The target is the septum formation-related domain-containing protein from Phycicoccus sp. Soil802.

Target sequence: MCIRVPEDQGFINVTVVDCRAEHQAEVMGRAALSGPKKWPGDEAMDTMALQKCREAFEPYIGLSFDESALDMDYFTADREGWQVGDRTVVCLVFDPNDDGASNRALRGVRE

Starting binder: GPRFRFDINLEDDPAVLRAYEEYVEVVAPYAGPDALAQLRAARDATVNQAAKAVRRFLRLYMRSNGLSADPEIVRLTREHLPQLAEARAR

Predicted structure:
């Protein structure tokens, strides 16, 4: 499934779309983070989420993240969600050469 | 194919390497330790890996400072990295 961001703003306006429709990212998997109730901080969250998404990347794309021309992003819980137990990471992949607009699926492309 | 043109090493293009090194030192005060370490490591990497490090830094910076972009960090990126952006676009 793919994610459309119709404005230049962040996650508030995302829509799940078919990957043949215009989109900005593709969902490549979900994972769970771990950690105590205290919010880890934005950089620690980023590091943990990217590590999980790196692990999902190679099985999904067919190349390791480091070899691929594709890049990744993620959704996580915010501070409030973390404090009530939300540990979900949604891992995203995108082609930075598509100039912010793509209409193709990336699973197994080995790019 | 055309996408692998982004896999040239920064050291193979001295002008790109110099621009990248200057960018990293200019943005270092804005970067957390993990993002800064990745930016510095990409000095010895491909143009593609440098672009990934820059995108990670910018995403993290914007998330840490809310939904709107900080005009200063966008300006610094635009001013210092046109050569990296052009190399990626080939």
């Amino acid at each position: 499934m793919c994610i459309r961001v119709p404005e230049d703003q962040g996650f508030i306006n995302v829509t799940v779309v078919d990957c043949r429709a215009e989109h900005q990212a593709e969902v490549m998997g979900r994972a769970a983070l771990s950690g105590p109730k205290k919010w880890p901080g934005d950089e620690a969250m980023d590091t943990m989420a990217l590590q999980k998404c790196r692990e999902a990347f190679e099985p999904y794309i067919g190349l390791s993240f480091d070899e691929s021309a594709l890049d990744m992003d993620y959704f996580t819980a915010d501070r409030e969600g973390w404090q009530v137990g939300d540990r979900t990471v949604v891992c995203l992949v995108f082609d930075p050469n598509d100039d912010g607009a793509s209409n193709r699926a990336l699973r197994g492309v080995r790019e | 194919g055309p996408r692998f043109r982004f896999d040239i090493n920064l050291e193979d293009d001295p002008a790109v390497l110099r621009a990248y090194e200057e960018y990293v030192e200019v943005v270092a005060p804005y970067a957390g330790p993990d993002a800064l370490a990745q930016l510095r490591a990409a000095r010895d990497a491909t143009v593609n890996q440098a672009a990934k490090a820059v995108r990670r830094f910018l995403r993290l910076y914007m998330r840490s400072n809310g939904l709107s972009a900080d005009p200063e960090i966008v300006r610094l990126t635009r001013e210092h990295l046109p050569q990296l952006a052009e190399a990626r676009a080939r």

All structures and binding outcomes here are computed predictions, and none comes from an experiment.

Problem: Do R55E and R56K, in the binder's third helix, weaken binding?

Solution: No, predicted binding looks unaffected, and the starting design remains the baseline. Glu55 gives up arginine's salt bridge to target Asp71 and its packing on Pro96, but still lies against Asp71 and Phe94. Lys56 keeps the salt bridge to target Asp46, though not the contacts with Thr47 and Leu50. The binder shifts, and new packing on target Tyr74 and Ala69 may compensate.

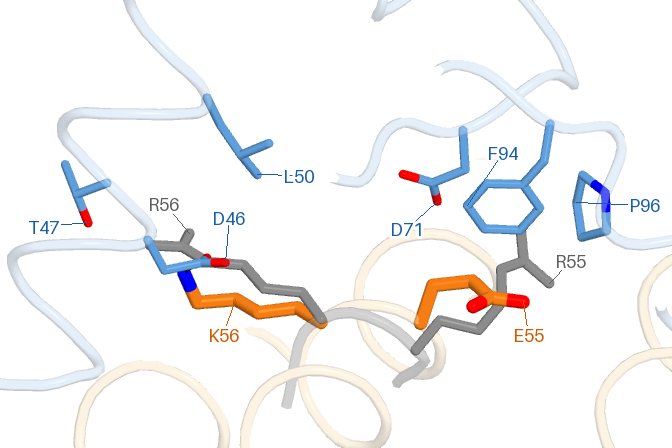
R55E and R56K, with old side chains gray, new ones orange, and target residues including Asp46, Asp71 and Phe94 blue. These views use one predicted model apiece and draw its polar contacts as dashes; the text follows the consensus of the predictions, so the two can differ.

Problem: Would R55Y and R56Q likely compromise the binder's hold?

Solution: Yes, a looser hold is predicted. Tyr55 only grazes target Asp71 and Pro96, while Gln56 retains just the packing on Leu50. Unlike the previous pair, this one leaves no salt bridge to target Asp46, which may help explain the difference.

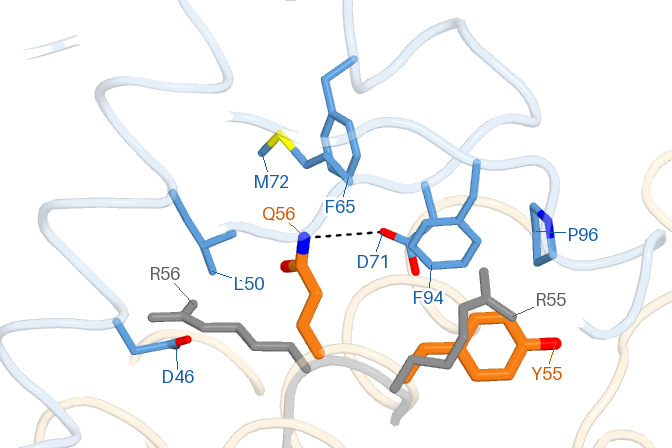
R55Y and R56Q with target Asp46, Leu50, Asp71 and Pro96.

Problem: Do P33E and D34E, in the second helix, make the association less stable?

Solution: No, computed stability is about the same, so the baseline stays. Asp34's hydrogen bond to target Thr47 goes, but both glutamates bond to target Glu43 through their backbones, a contact that needs no particular side chain.

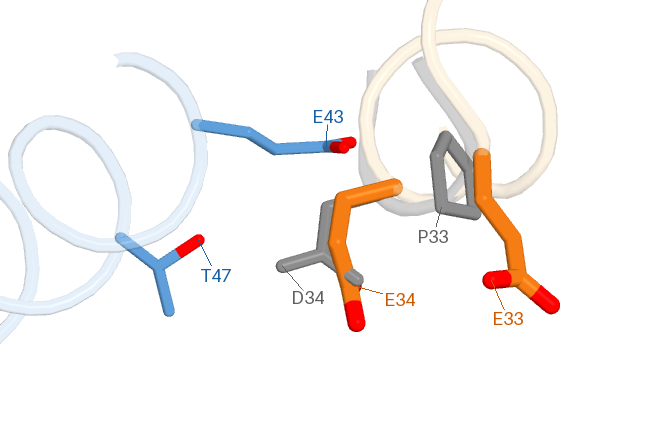
P33E and D34E with target Glu43 and Thr47.

Problem: Would one expect a variant with K52Y and R56H to bind less well than the baseline?

Solution: Yes, far weaker binding is expected, and no reliable bound arrangement emerges. In the baseline, third-helix Lys52 hydrogen-bonds to the backbone of target Phe65, Ser68 and Leu70. A lysine's amino group can serve several carbonyls at once, which tyrosine is unlikely to match. Histidine, shorter and mostly neutral, is also a poor replacement for Arg56 at target Asp46.

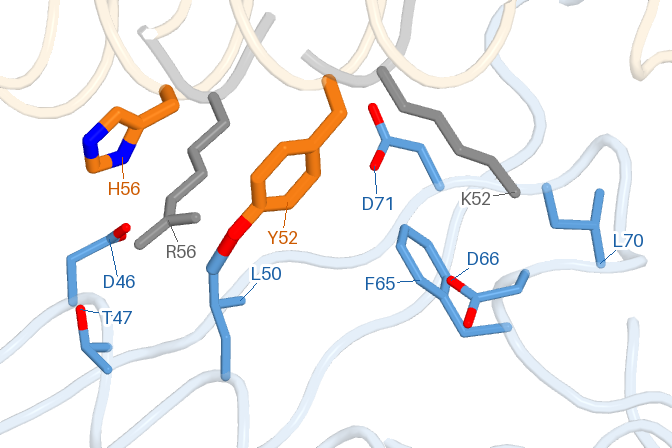
K52Y and R56H with target Asp46, Phe65 and Leu70.

Problem: Is it worth making R3W, D34H and R63D?

Solution: Probably not, as binding is predicted to fall. Trp3, in the opening loop, loses the salt bridge to target Asp95, and His34 loses the bond to Thr47. Third-helix Arg63 pairs with target Asp73 and bonds to Tyr74, whereas Asp63 holds neither. Charge repulsion is plausible, but the three effects cannot be separated.

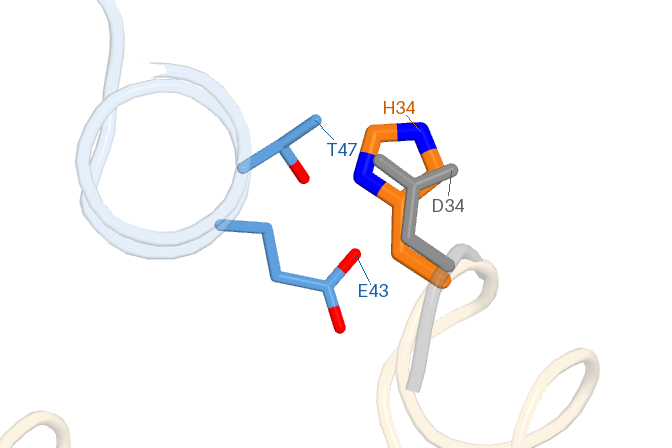
D34H with target Glu43 and Thr47.

Problem: Do R55Y and R63V weaken binding?

Solution: Yes, the predicted loss is large, and the binder cannot be placed with confidence. Neither new side chain is positive, so the salt bridges to target Asp71 and Asp73 cannot form. Valine is probably also too short to reach target Tyr74.

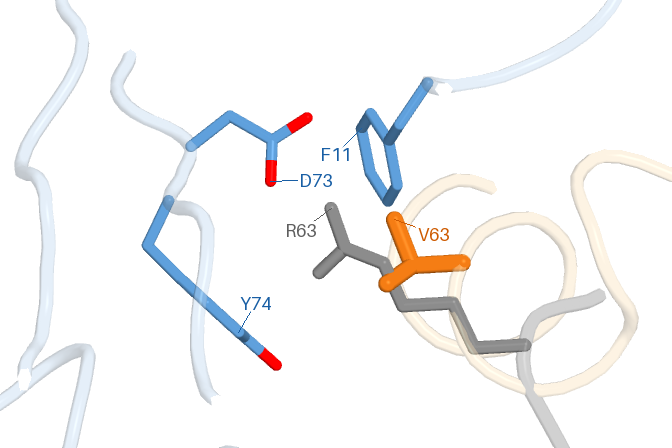
R63V laid onto the baseline's pose, with target Phe11, Asp73 and Tyr74.

Problem: Would R55K and S64K, both in the third helix, likely compromise the hold?

Solution: Yes, the modelled hold weakens. Lys55 keeps only the packing on target Phe94, so positive charge alone does not reproduce arginine's contacts. Lys64 merely brushes target Asp42, to which the small serine makes a hydrogen bond. As the binder shifts, its Lys52 also loses the bond to target Leu70.

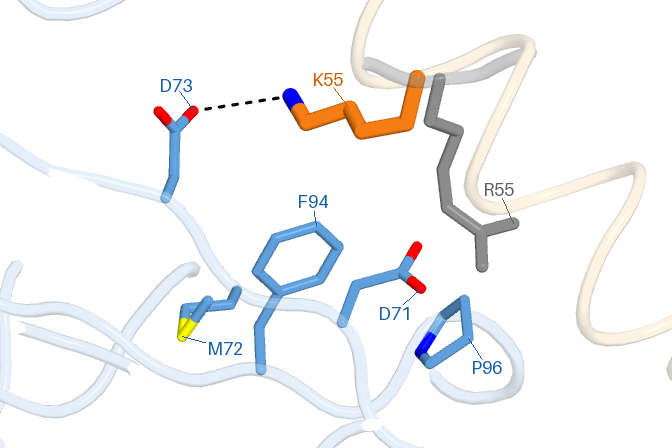
R55K with target Asp71, Phe94 and Pro96.

Problem: Do A35K and R63K make the association less stable?

Solution: No, it is predicted to become more stable, and this variant becomes the baseline. Second-helix Lys35 keeps alanine's backbone bond to target Glu43 and adds a salt bridge to Asp46. Lys63 gives up arginine's contacts and just skims target Tyr74, but in the shifted complex binder Arg56 takes over the pairing with target Asp73 and bonds to the Met72 backbone. These gains may outweigh the losses.

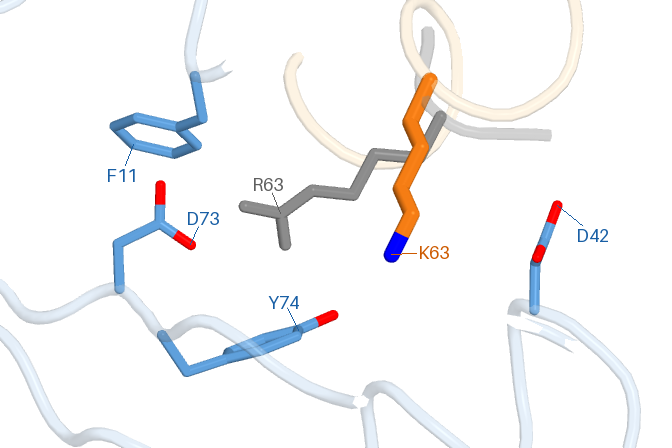
R63K with target Phe11, Asp42, Asp73 and Tyr74.

Problem: Would one expect a variant with K52A, R56Y and R88L to bind less well?

Solution: Yes, much weaker binding is expected, with no dependable placement. Alanine cannot make Lys52's three hydrogen bonds, and tyrosine cannot form Arg56's salt bridges to target Asp46 and Asp73. Arg88, in the binder's tail, has little contact to lose, so the other two substitutions are likelier causes.

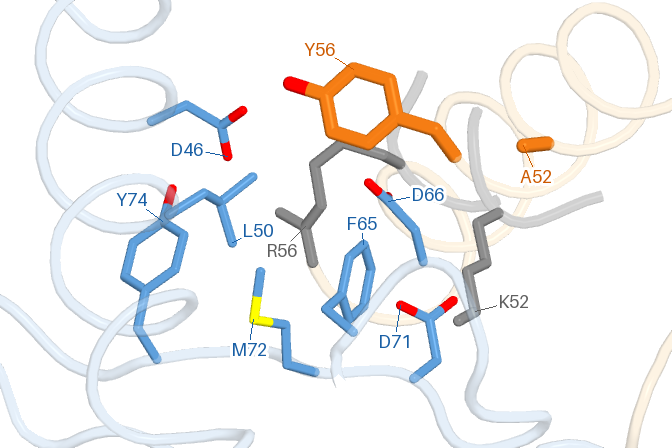
K52A and R56Y laid onto the baseline's pose, with target Asp46, Phe65 and Asp71.

Problem: Is it worth making F6N and K35V?

Solution: Probably, yes. A gain in binding is predicted, and both enter the baseline. Position 6, in the opening loop, has no lasting target contact before or after. Val35 drops the salt bridge to target Asp46 but keeps the backbone bond to Glu43, while binder Arg56 trades target Met72 and Asp73 for Thr47. The contacts do not clearly explain the gain.

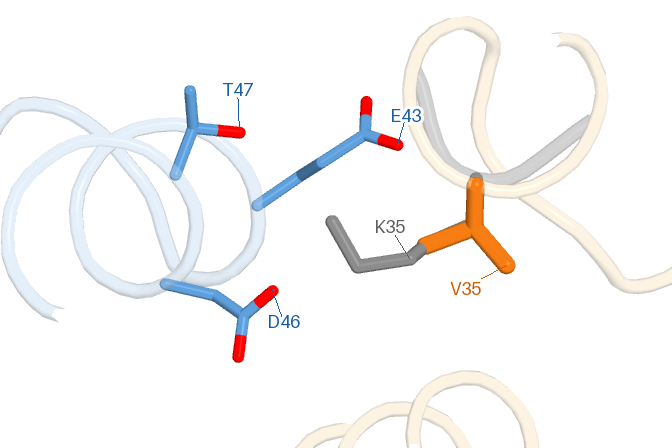
K35V with target Glu43, Asp46 and Thr47.

Problem: Do R3H and G32K weaken binding?

Solution: No, computed binding looks unaffected, and the baseline stays. His3 loses arginine's contacts with target Asp95 and Asn97, but also its closeness to the like-charged Arg104. Lys32, in the loop before the second helix, rests on target Glu43, while binder residues 33 to 35 each lose a contact. These changes may cancel.

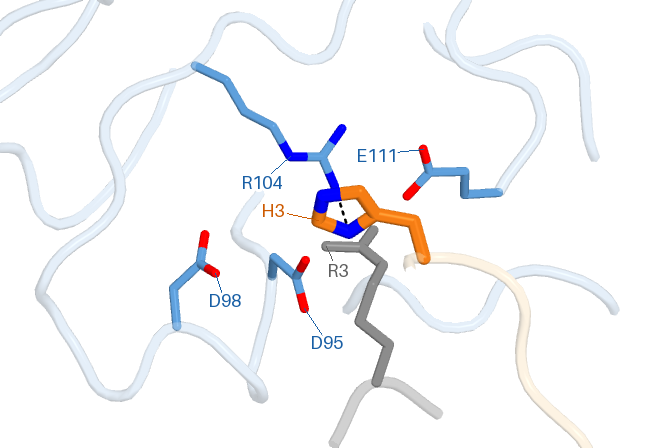
R3H, with the old binder laid onto the new pose, and target Asp95 and Arg104.

Problem: Would R5G and R55T likely compromise the hold?

Solution: Yes, the hold is predicted to loosen. Short Thr55 scarcely reaches target Asp71 and Phe94, suggesting that lost packing matters. Position 5 makes no stable contact either way, though glycine could make the opening loop more flexible.

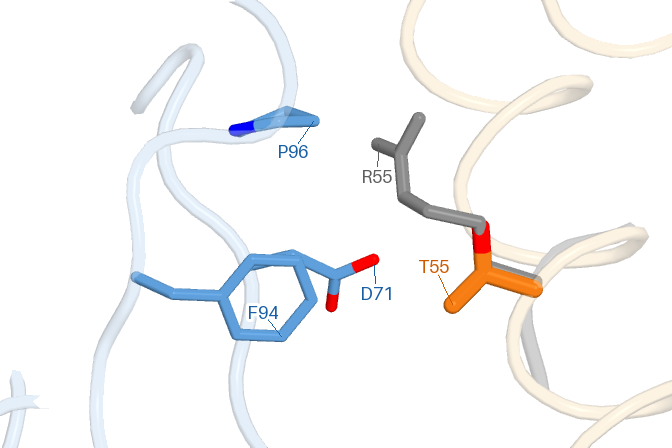
R55T with target Asp71, Phe94 and Pro96.

Problem: Do V26T, K63R and S64T make the association less stable?

Solution: No, modelled stability rises, and all three join the baseline. Where lysine only grazed the surface, Arg63 lies against target Phe11 and pairs with Asp73. Thr64 preserves serine's bond to target Asp42, and position 26, in the first helix, stays clear of the target. The binder's opening loop also gains contacts with target Ala69, Asn97 and Glu67, the last through Asn6. No one substitution can be credited.

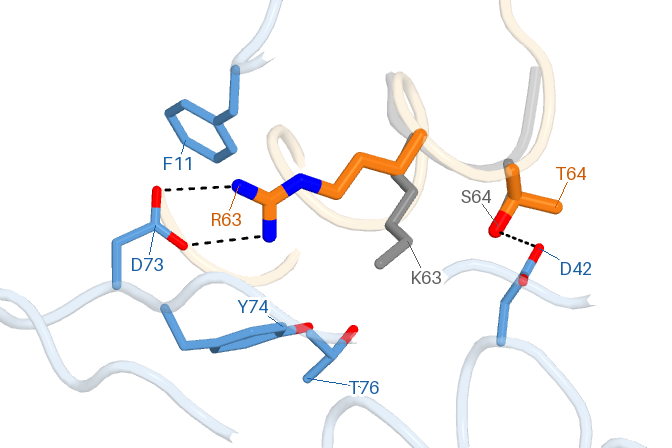
K63R and S64T with target Phe11, Asp42 and Asp73.

Problem: Would one expect a variant with N6F and D34N to bind less well?

Solution: Yes, weaker binding is expected. Phenylalanine cannot make Asn6's hydrogen bond to the target Glu67 backbone, and the binder's first three residues lose contacts with target Asn97 and Ala69. Asn34 keeps aspartate's bonds to target Glu43 and Thr47 without the like charge, so the loop is the likelier cause.

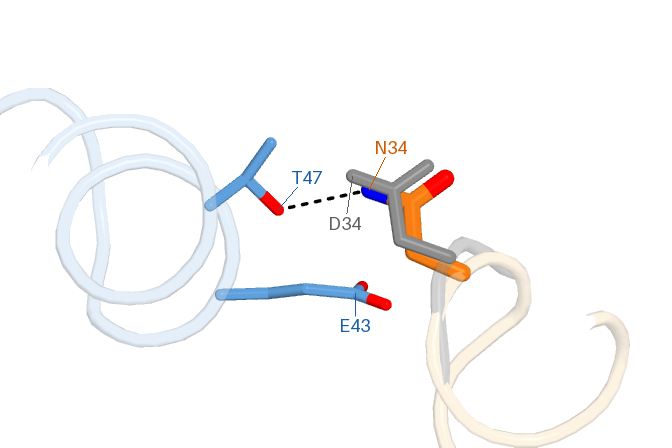
D34N with target Glu43 and Thr47.

Problem: Is it worth making R3A, Q49H and R55P?

Solution: Probably not, as binding is predicted to fall sharply. Ala3 loses the backbone bond to target Asn97, and neighboring loop contacts go too. His49, in the third helix, only brushes target Asp66, as glutamine does. Pro55 leaves target Phe94 and Pro96, hardly reaches Asp71 and, lacking a backbone NH, may distort the helix.

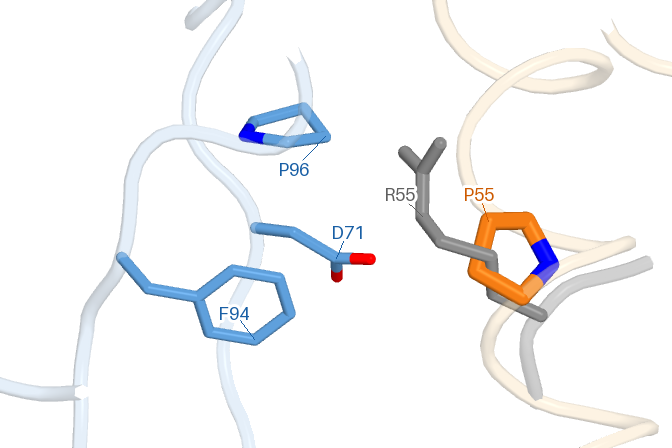
R55P with target Asp71, Phe94 and Pro96.

Problem: Do K52P, R55E and L60M, all in the third helix, weaken binding?

Solution: Yes, the predicted loss is large, and no trustworthy complex emerges. Proline removes Lys52's hydrogen bonds and may kink the helix. It is the main suspect, since Glu55 is tolerated in the first step and methionine could plausibly mimic Leu60's packing on target Asp42, Glu43 and Asp46.

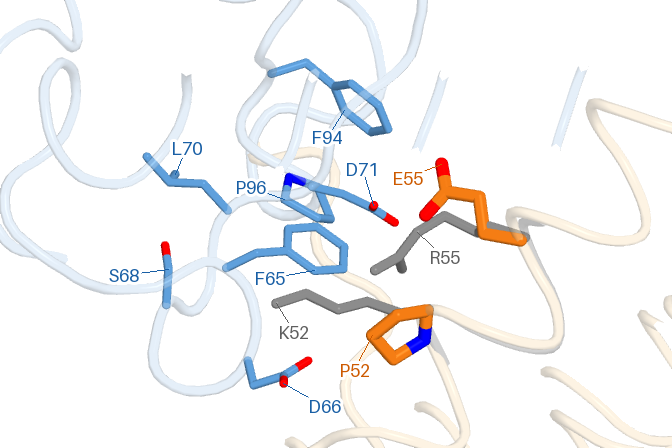
K52P and R55E laid onto the baseline's pose, with target Phe65, Ser68, Leu70 and Asp71.

The best design comes from the step with V26T, K63R and S64T. Its net changes are F6N, V26T, A35V and S64T, and it is predicted to bind far better than the start, with a confidently modelled interface.

Final binder: GPRFRNDINLEDDPAVLRAYEEYVETVAPYAGPDVLAQLRAARDATVNQAAKAVRRFLRLYMRTNGLSADPEIVRLTREHLPQLAEARAR

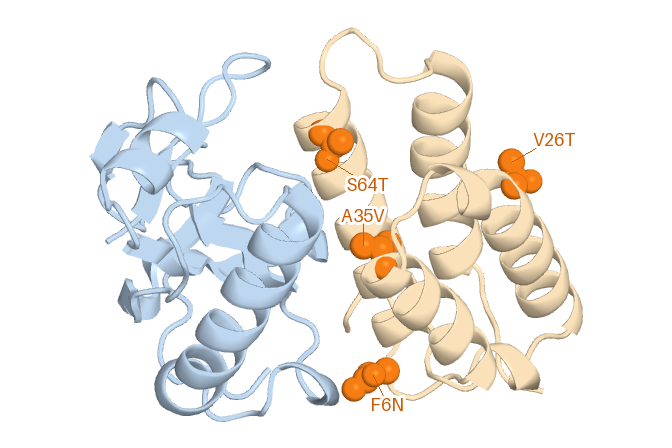
The final complex, with the target pale blue, the binder pale orange and side chains that differ from the start as orange spheres.

The predictions favor a binder whose third helix lays long, positive side chains along the target's acidic surface, although no substitution is tested alone. Binder Lys52 bonds to the backbone of target Phe65, Ser68 and Leu70, and every variant lacking it fares far worse. Position 56 favors arginine or lysine facing target Asp46. Arg55 packs across target Asp71, Phe94 and Pro96, though its charge appears dispensable in one setting. Binder Arg59 and Arg63 meet target Asp73, with lysine also workable at 63. Leu60 supplies packing, and a small hydroxyl side chain at 64 suits target Asp42.

At the edges, the predictions favor binder Asn6 near target Glu67 and tolerate varied side chains at 33 to 35, where the backbone bonds to target Glu43. They disfavor proline within the third helix, uncharged replacements at 52 and 56, tyrosine or threonine at 55, and aspartate or valine at 63.